User: The target is the HPr-rel-A system PqqD family protein from Ornithinimicrobium.

Target sequence: MSGAGDAKEQTSTWQRDPAWGVADRPEEGDHGGRVYVAPLDTGIIHVLAGPAAVVCRGALAGHDVDAIREVAARELDVERDDVDPAAVRELLDELVSMGLLRRG

Starting minibinder: VSPARLAELFSDGSAIRRIAGASPEELRRQIESLDEDELEGIVELLDLIIASAGDSPVLIERREQFARALERAR

Folding the sequences together gives this model.
């Protein structure tokens, strides 16, 4: 799965920015677990839970939006069709805006 | 293990900042407000974060600050 070629394909996957560290705790909390992230330069820890944790985990695994929706459906115990791809993309854009993710 | 106090979050399904504003005074107040279990949990999280990202003097110093506080609490 490679998105090379145009802008839409270039933003179909994401990677962790190397200036951030990640601790994944999938067993914490209810559905989706928790993901803890911190930028190396400030050390401020952010906590992601629920849909944000699942979307972040999938992005770090190299999944595109459709693959993230499938994982989220399983981890959140909902149907894949109920996982809005626009909502997934909005969360991913927020994680990019934070600096945690790079477009891929 | 999931100390809920370590990871209180929600609203908009987004991240919660635990140690905001990394000024030395804000960090000291936050550390002073934590009990032994909370301090231990944060040290464990920092160890995992450091392992994922490699060496970071900021993260290592922060981990040591919490670890010293943990030793004082024990």
């Amino acid at each position: 799965m490679s998105g090379a070629g145009d802008a839409k394909e270039q933003t179909s996957t994401w990677q962790r920015d190397p200036a951030w560290g990640v601790a994944d705790r999938p067993e914490e909390g209810d559905h989706g677990g928790r993901v803890y992230v911190a930028p190396l330069d400030t050390g401020i820890i952010h906590v992601l839970a629920g849909p944000a944790a699942v979307v972040c985990r999938g992005a770090l695994a190299g999944h595109d939006v459709d693959a993230i929706r499938e994982v989220a459906a399983r981890e959140l115990d909902v149907e894949r069709d109920d996982v809005d791809p626009a909502a997934v993309r909005e969360l991913l854009d927020e994680l990019v805006s934070m600096g945690l993710l790079r477009r891929g | 293990v999931s100390p809920a106090r370590l990871a209180e979050l929600f609203s908009d399904g987004s991240a919660i900042r635990r140690i905001a504003g990394a000024s030395p005074e804000e960090l000291r107040r936050q550390i002073e407000s934590l009990d032994e279990d909370e301090l231990e949990g944060i040290v464990e999280l920092l160890d995992l974060i450091i392992a994922s990202a490699g060496d970071s003097p900021v993260l290592i110093e922060r981990r040591e600050q919490f670890a010293r506080a943990l030793e004082r609490a024990r």

Advisor: All the structures and outcomes discussed here are predicted by a model, not measured in an experiment.

User: How does Ala15Val in the binder fare?

Advisor: The calculation is indifferent to Ala15Val, so the starting design stays. In a binder loop, Ala15 only grazes target Val47 and Leu48, whereas valine forms a backbone hydrogen bond with target Ala49. Binder Val1 also gains contact with target Val78, but these additions bring no clear advantage.

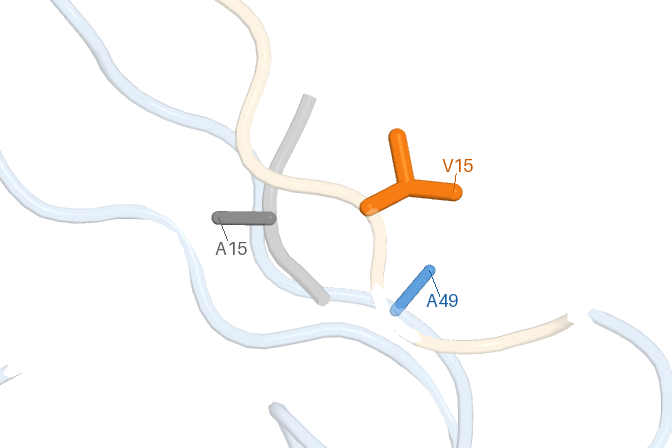
Ala15Val beside target Ala49, with the old binder overlaid on the new pose, the old side chain gray, the new one orange and the target blue. Each close-up shows one of several predicted models, with close polar atoms joined by dashes; only those that persist from model to model count as bonds in the text.

User: What about Arg18Gln + Leu45Glu?

Advisor: This candidate is neither favored nor disfavored, and is dropped. On the binder's strand, Gln18 trades a faint touch on target Ile45 for packing against target Ile44 and His46. In helix 3, Leu45 lies against target Arg25 and Tyr36. Glutamate hydrogen bonds to that tyrosine but approaches target Glu28, so charge repulsion may offset the gains.

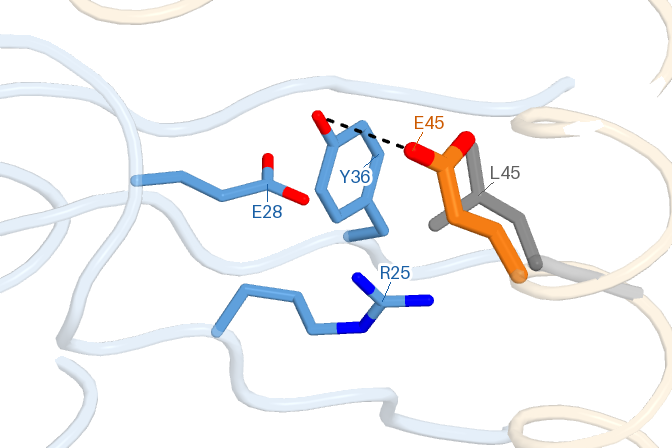
Leu45Glu among target Arg25, Glu28 and Tyr36.

User: And Leu45Ile?

Advisor: The calculation favors Leu45Ile, making it the best design so far. Isoleucine keeps the contact with target Tyr36 and loses the one with target Arg25, while binder Val1 picks up target Val78. Its branched, nonpolar shape may suit the aromatic ring, though the contacts offer no clear explanation.

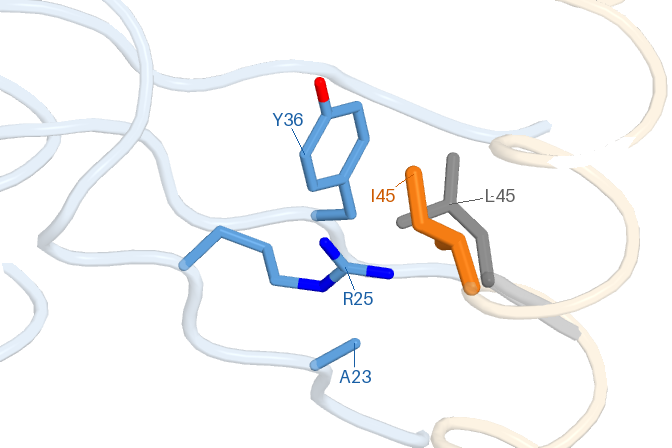
Leu45Ile near target Ala23, Arg25 and Tyr36.

User: What does Ile19Met do?

Advisor: Ile19Met comes out level, so isoleucine stays. Either residue in this binder loop rests against target Tyr36, Ile45 and Val47 and forms a backbone hydrogen bond with target Ile45. The patch appears to accept both hydrophobic shapes.

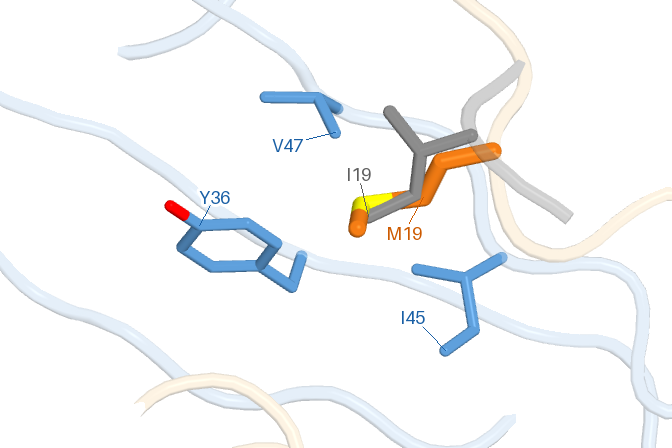
Ile19Met with target Tyr36, Ile45 and Val47.

User: How about Ala20Thr + Arg62Lys?

Advisor: The pair is favored, and both changes carry forward. Binder Thr20 keeps alanine's packing on target Ile45 and adds a hydrogen bond to its backbone. In helix 4, Lys62 packs against target Gly43, where arginine makes a hydrogen bond. Binder Arg17 also gains target Val47, and binder Ile45 and Ile49 reach target Ile45. A closer fit along this target segment may be the reason, but neither change can be credited alone.

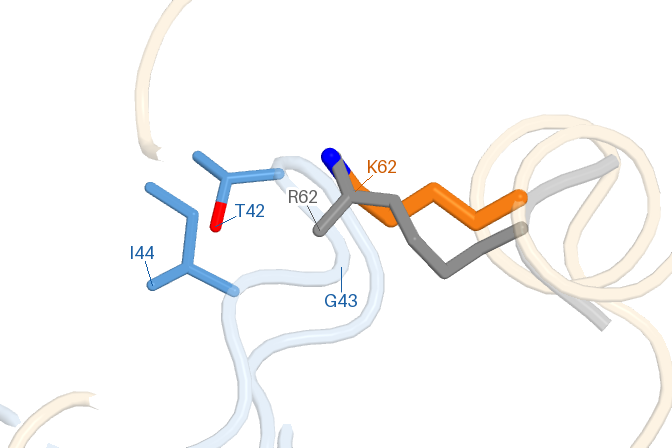
Arg62Lys alongside target Thr42, Gly43 and Ile44.

User: What happens with Leu6Tyr?

Advisor: The calculation shows no preference, and Leu6Tyr is left out. In helix 1, leucine contacts target Val78 and Asp82, while tyrosine finds no lasting partner. Binder Leu9 and Phe10 also lose target Pro51 and Val88, respectively, which suggests that these helix 1 contacts contribute little.

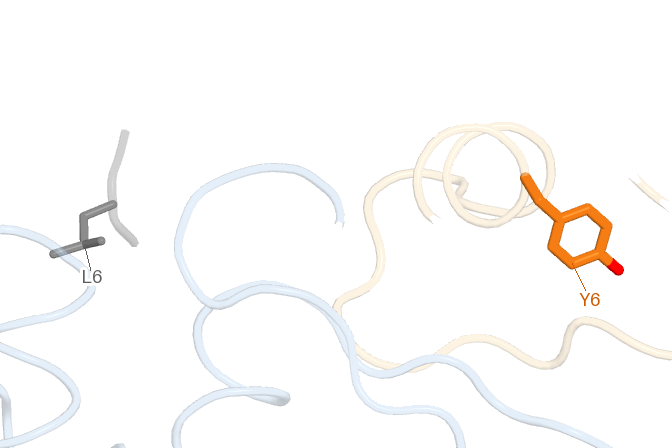
Leu6Tyr, with the old binder overlaid on the new pose and no target residue near enough to draw.

User: And Ile49Trp?

Advisor: Ile49Trp is disfavored and discarded. From helix 3, isoleucine fits among target Gly21, Tyr36, Ala38 and Ile45. Tryptophan keeps only Ala38 of these and shifts to target Leu40, Thr42 and Gly43. Binder Ile19 loses packing and Thr20 its hydrogen bond, so the large ring probably displaces the binder. New salt bridges from binder Asp35 and Glu38 to target Arg34 do not compensate.

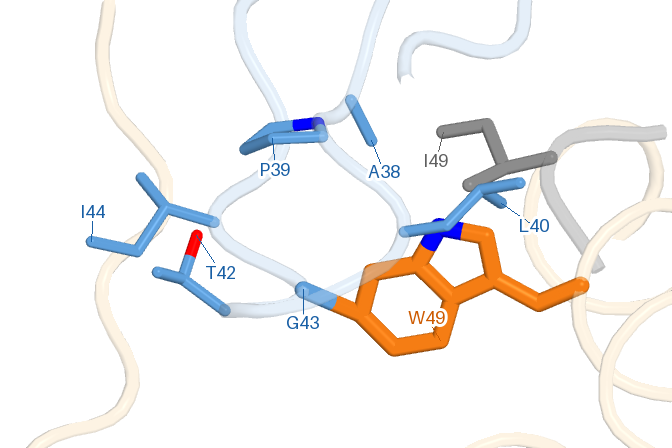
Ile49Trp near target Ala38, Leu40, Thr42 and Gly43, with the old binder overlaid on the new pose.

User: How does Arg17Val + Val58Ala compare?

Advisor: The calculation disfavors this candidate, so neither change stays. On the binder's strand, Val17 preserves the backbone hydrogen bond to target Val47 but loses arginine's packing there. In helix 4, Ala58 still meets target Asp41 and Thr42, though with a smaller side chain. Either shortening could reduce the buried surface.

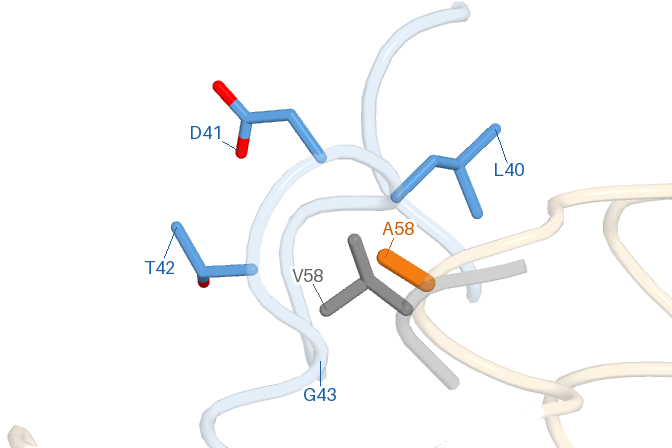
Val58Ala beside target Leu40, Asp41, Thr42 and Gly43.

User: What about Leu59Tyr?

Advisor: Leu59Tyr is strongly disfavored, and leucine remains. This helix 4 residue lies against target Leu40 and Gly43. Tyrosine keeps both, adds packing on target Ala38 and Pro39, and hydrogen bonds to the backbone of target Gly21 and Ala38. However, binder Ile49 loses target Tyr36, and binder Ala53 loses target Leu40. The ring seems to wedge in at its neighbors' expense.

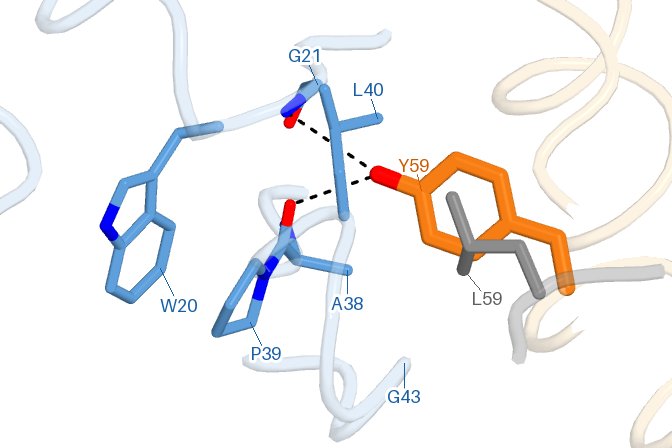
Leu59Tyr among target Gly21, Ala38, Pro39, Leu40 and Gly43.

User: And Ala15Tyr + Leu48Met?

Advisor: Favored by the calculation, this pair becomes the best design so far. Binder Tyr15 retains the backbone hydrogen bond that alanine by now makes with target Ala49, and also packs against that residue. In helix 3, Met48 keeps target Ala23 but lacks leucine's contact with target Arg25 here. The added aromatic surface or methionine's flexibility could be responsible.

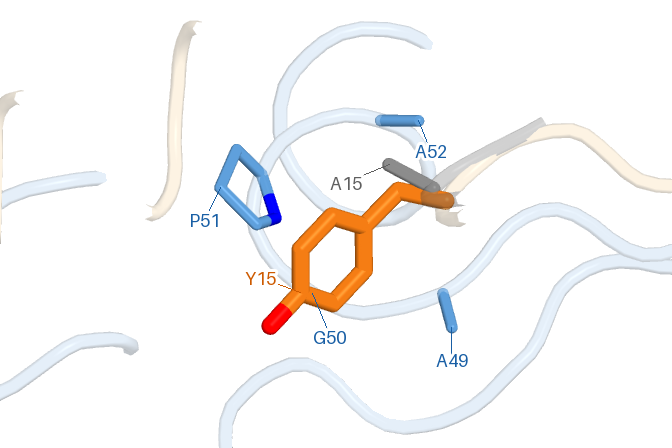
Ala15Tyr next to target Ala49, Gly50, Pro51 and Ala52.

User: What comes of Val1Pro + Gly41Leu + Gly54Pro?

Advisor: The calculation favors the trio, and all are kept. Binder Pro1 contacts target Val78, as valine does. Neither glycine has a stable target contact, while Leu41 in helix 3 skims target Arg25 and Glu28, and loop residue Pro54 skims target Pro18 and Leu40. Binder Ser52 gains a hydrogen bond from its backbone to target Arg16, and binder Ile45 loses target Ile45. With so little new packing, replacing flexible glycines may help by steadying the binder.

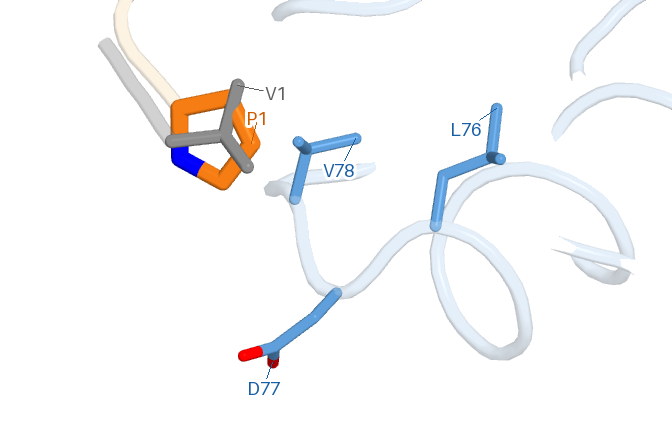
Val1Pro near target Leu76, Asp77 and Val78.

User: How does Ile42Phe fare?

Advisor: Ile42Phe is favored and joins the best design so far. Isoleucine at this helix 3 position has no consistent target contact, and phenylalanine only brushes target Ile45. Meanwhile, binder Leu9 loses target Pro51. These contacts do not explain the gain.

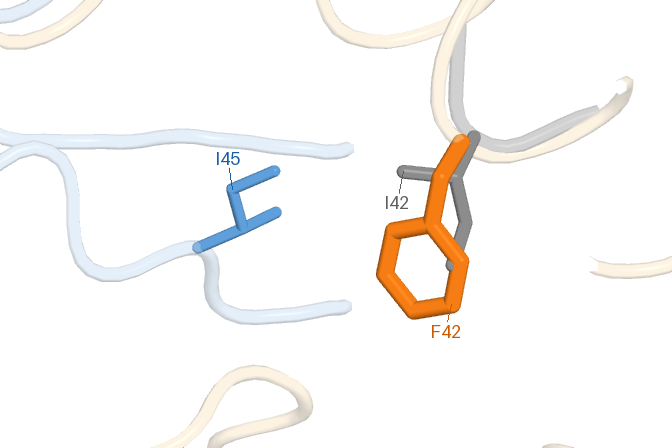
Ile42Phe beside target Ile45.

User: What about Ile49Phe + Ala53Gly?

Advisor: The calculation strongly disfavors this pair, so it is dropped. Binder Phe49 keeps all of isoleucine's partners and adds target Val22 and Val37, but Gly53 gives up alanine's packing on target Leu40. Binder Met48 loses target Arg25, binder Ser56 stops packing on target Leu40, and binder Ser52 loses its hydrogen bond to target Val22. Crowding by the ring and a looser loop could both contribute.

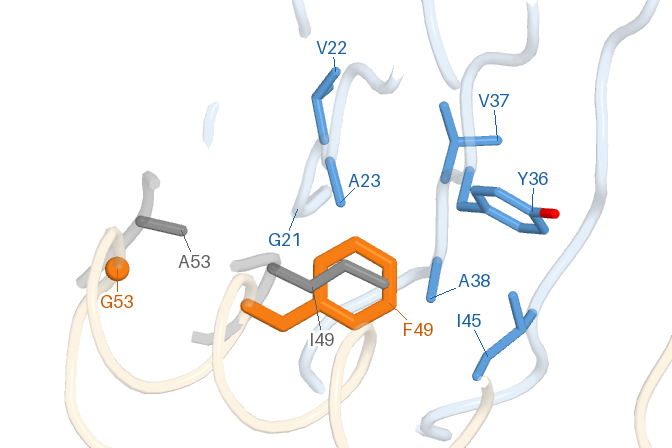
Ile49Phe + Ala53Gly with target Gly21, Val22, Ala23, Tyr36, Val37, Ala38 and Ile45.

User: And Ile19Val + Ile49Tyr?

Advisor: This candidate is disfavored, and both isoleucines stay. Binder Val19 exchanges target Tyr36 for His46. Binder Tyr49 hydrogen bonds to the backbone of target Tyr36 and Val37 but no longer packs on target Ala23 or Tyr36. Despite some gains elsewhere, binder Met48, Ser52 and Ser56 lose the same contacts as in the phenylalanine candidate. That recurring pattern suggests an aromatic ring is too bulky at position 49.

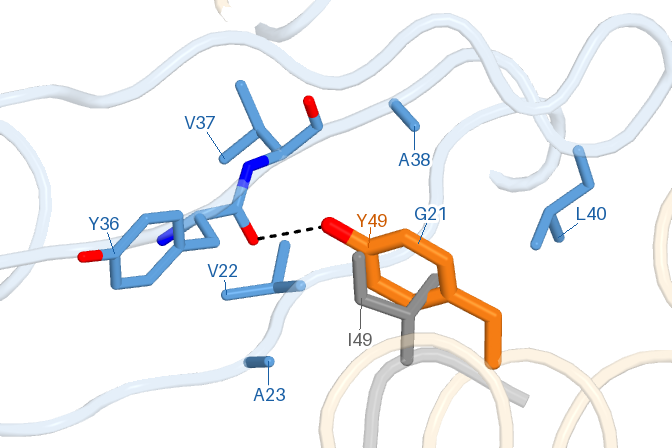
Ile49Tyr among target Gly21, Val22, Tyr36, Val37, Ala38 and Leu40.

User: What does Leu41Phe do?

Advisor: Leu41Phe is neutral in the calculation, so leucine is retained. Phenylalanine replaces glancing contacts at target Arg25 and Glu28 with packing on target Tyr36, and binder Ile45 gains target Arg25. Extra packing here apparently adds little.

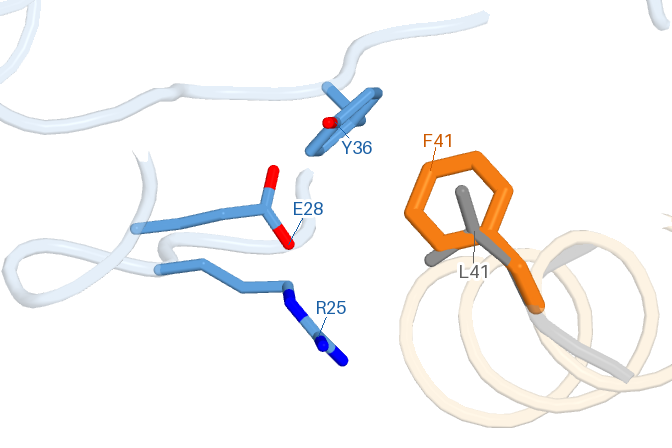
Leu41Phe near target Arg25, Glu28 and Tyr36.

User: How about Met48Phe?

Advisor: The calculation disfavors Met48Phe, and methionine stays. In the best design so far, binder Met48 reaches both target Ala23 and Arg25, whereas phenylalanine meets only Ala23. A rigid ring may follow this strand less well than a flexible chain. The lost contact is probably not the whole reason, since the favored candidate that introduces methionine lacks it too.

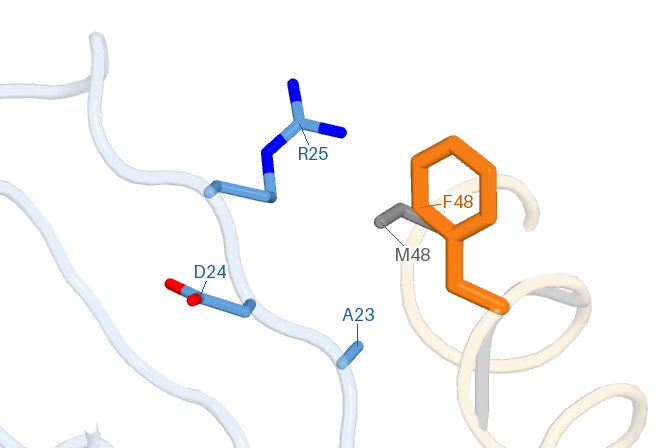
Met48Phe alongside target Ala23, Asp24 and Arg25.

User: What happens with Tyr15His + Ser52Pro?

Advisor: Together they are disfavored and set aside. Binder His15 keeps the backbone bond to target Ala49 but packs on target Ala52 instead of Ala49 and Pro51. Binder Pro52 loses serine's hydrogen bonds to target Arg16 and Val22, and binder Ile49 sheds much of its packing. Proline has no hydroxyl and may distort the end of helix 3, though its effect is not isolated.

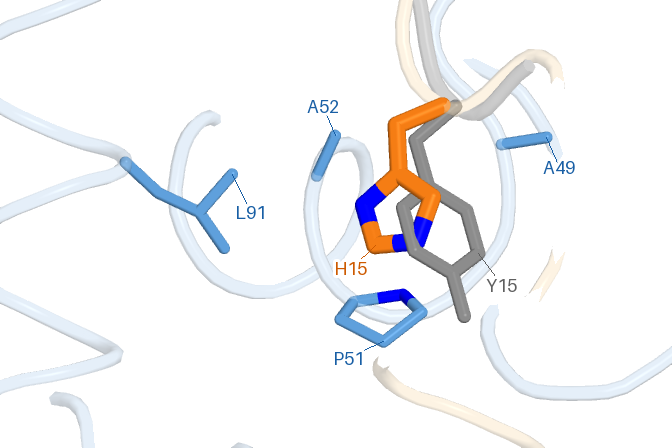
Tyr15His with target Ala49, Pro51, Ala52 and Leu91.

User: And Tyr15Glu + Ile45His + Met48Val?

Advisor: The calculation disfavors this combination, so none of it is kept. Binder Glu15 holds the backbone bond to target Ala49 without tyrosine's packing. Binder His45 keeps target Tyr36 and adds packing and a hydrogen bond with target Arg25, which the shorter Val48 no longer reaches. Binder Ile49 also loses target Ala38. The lost nonpolar contact may outweigh the new polar one.

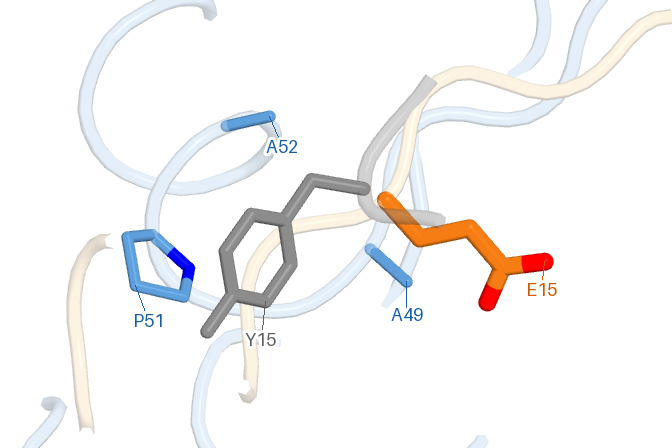
Tyr15Glu beside target Ala49, Pro51 and Ala52.

User: Which design comes out best overall?

Advisor: It is the candidate that adds Ile42Phe, which also carries Val1Pro + Ala15Tyr + Ala20Thr + Gly41Leu + Leu45Ile + Leu48Met + Gly54Pro + Arg62Lys. The calculation strongly favors it over the start, and its interface is predicted with confidence.

Final sequence: PSPARLAELFSDGSYIRRITGASPEELRRQIESLDEDELELFVEILDMIIASAPDSPVLIEKREQFARALERAR

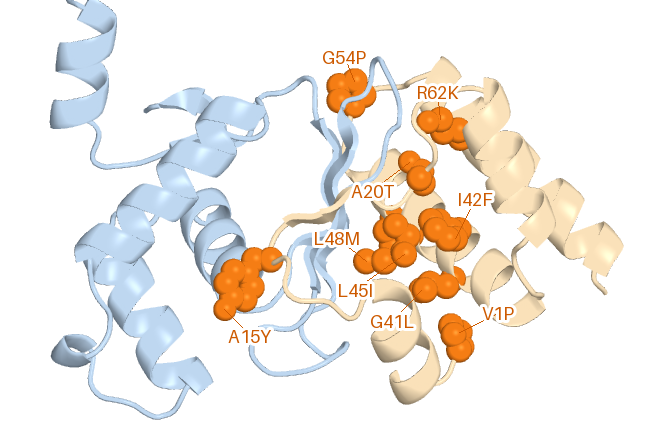
The whole final complex, with the target pale blue, the binder pale orange and side chains that differ from the start as orange spheres.

User: What does this target want from a binder?

Advisor: The predictions favor backbone pairing supported by closely fitted nonpolar side chains. Binder Tyr15, Arg17 and Ile19 pair with the backbone of target Ala49, Val47 and Ile45, respectively, while binder Ile16 rests on target Leu48 and Met98. Position 19 accepts isoleucine or methionine. Tyrosine at 15 and a hydrogen-bonding threonine at 20 each belong to a favored pair.

In helix 3, the preferred set is Phe42, Ile45, flexible Met48 and compact Ile49, which together face target Ala23, Arg25, Tyr36, Ala38 and Ile45. Polar contacts flank them: binder Glu44 forms a salt bridge with target Arg25, and binder Ser52 hydrogen bonds to target Arg16 and Val22. Binder Ala53, Val58 and Leu59 pack along the target loop from Leu40 to Gly43, whose backbone takes hydrogen bonds from binder Ser56 and Lys62.

The predictions argue against aromatic rings at binder positions 48, 49 and 59, even when they add contacts. Less certainly, because the changes come in combinations, they discourage proline at 52, glycine at 53, shorter side chains at 17 and 58, and polar replacements at 15 and 45. New contacts tend not to be favored when they cost neighboring residues their fit.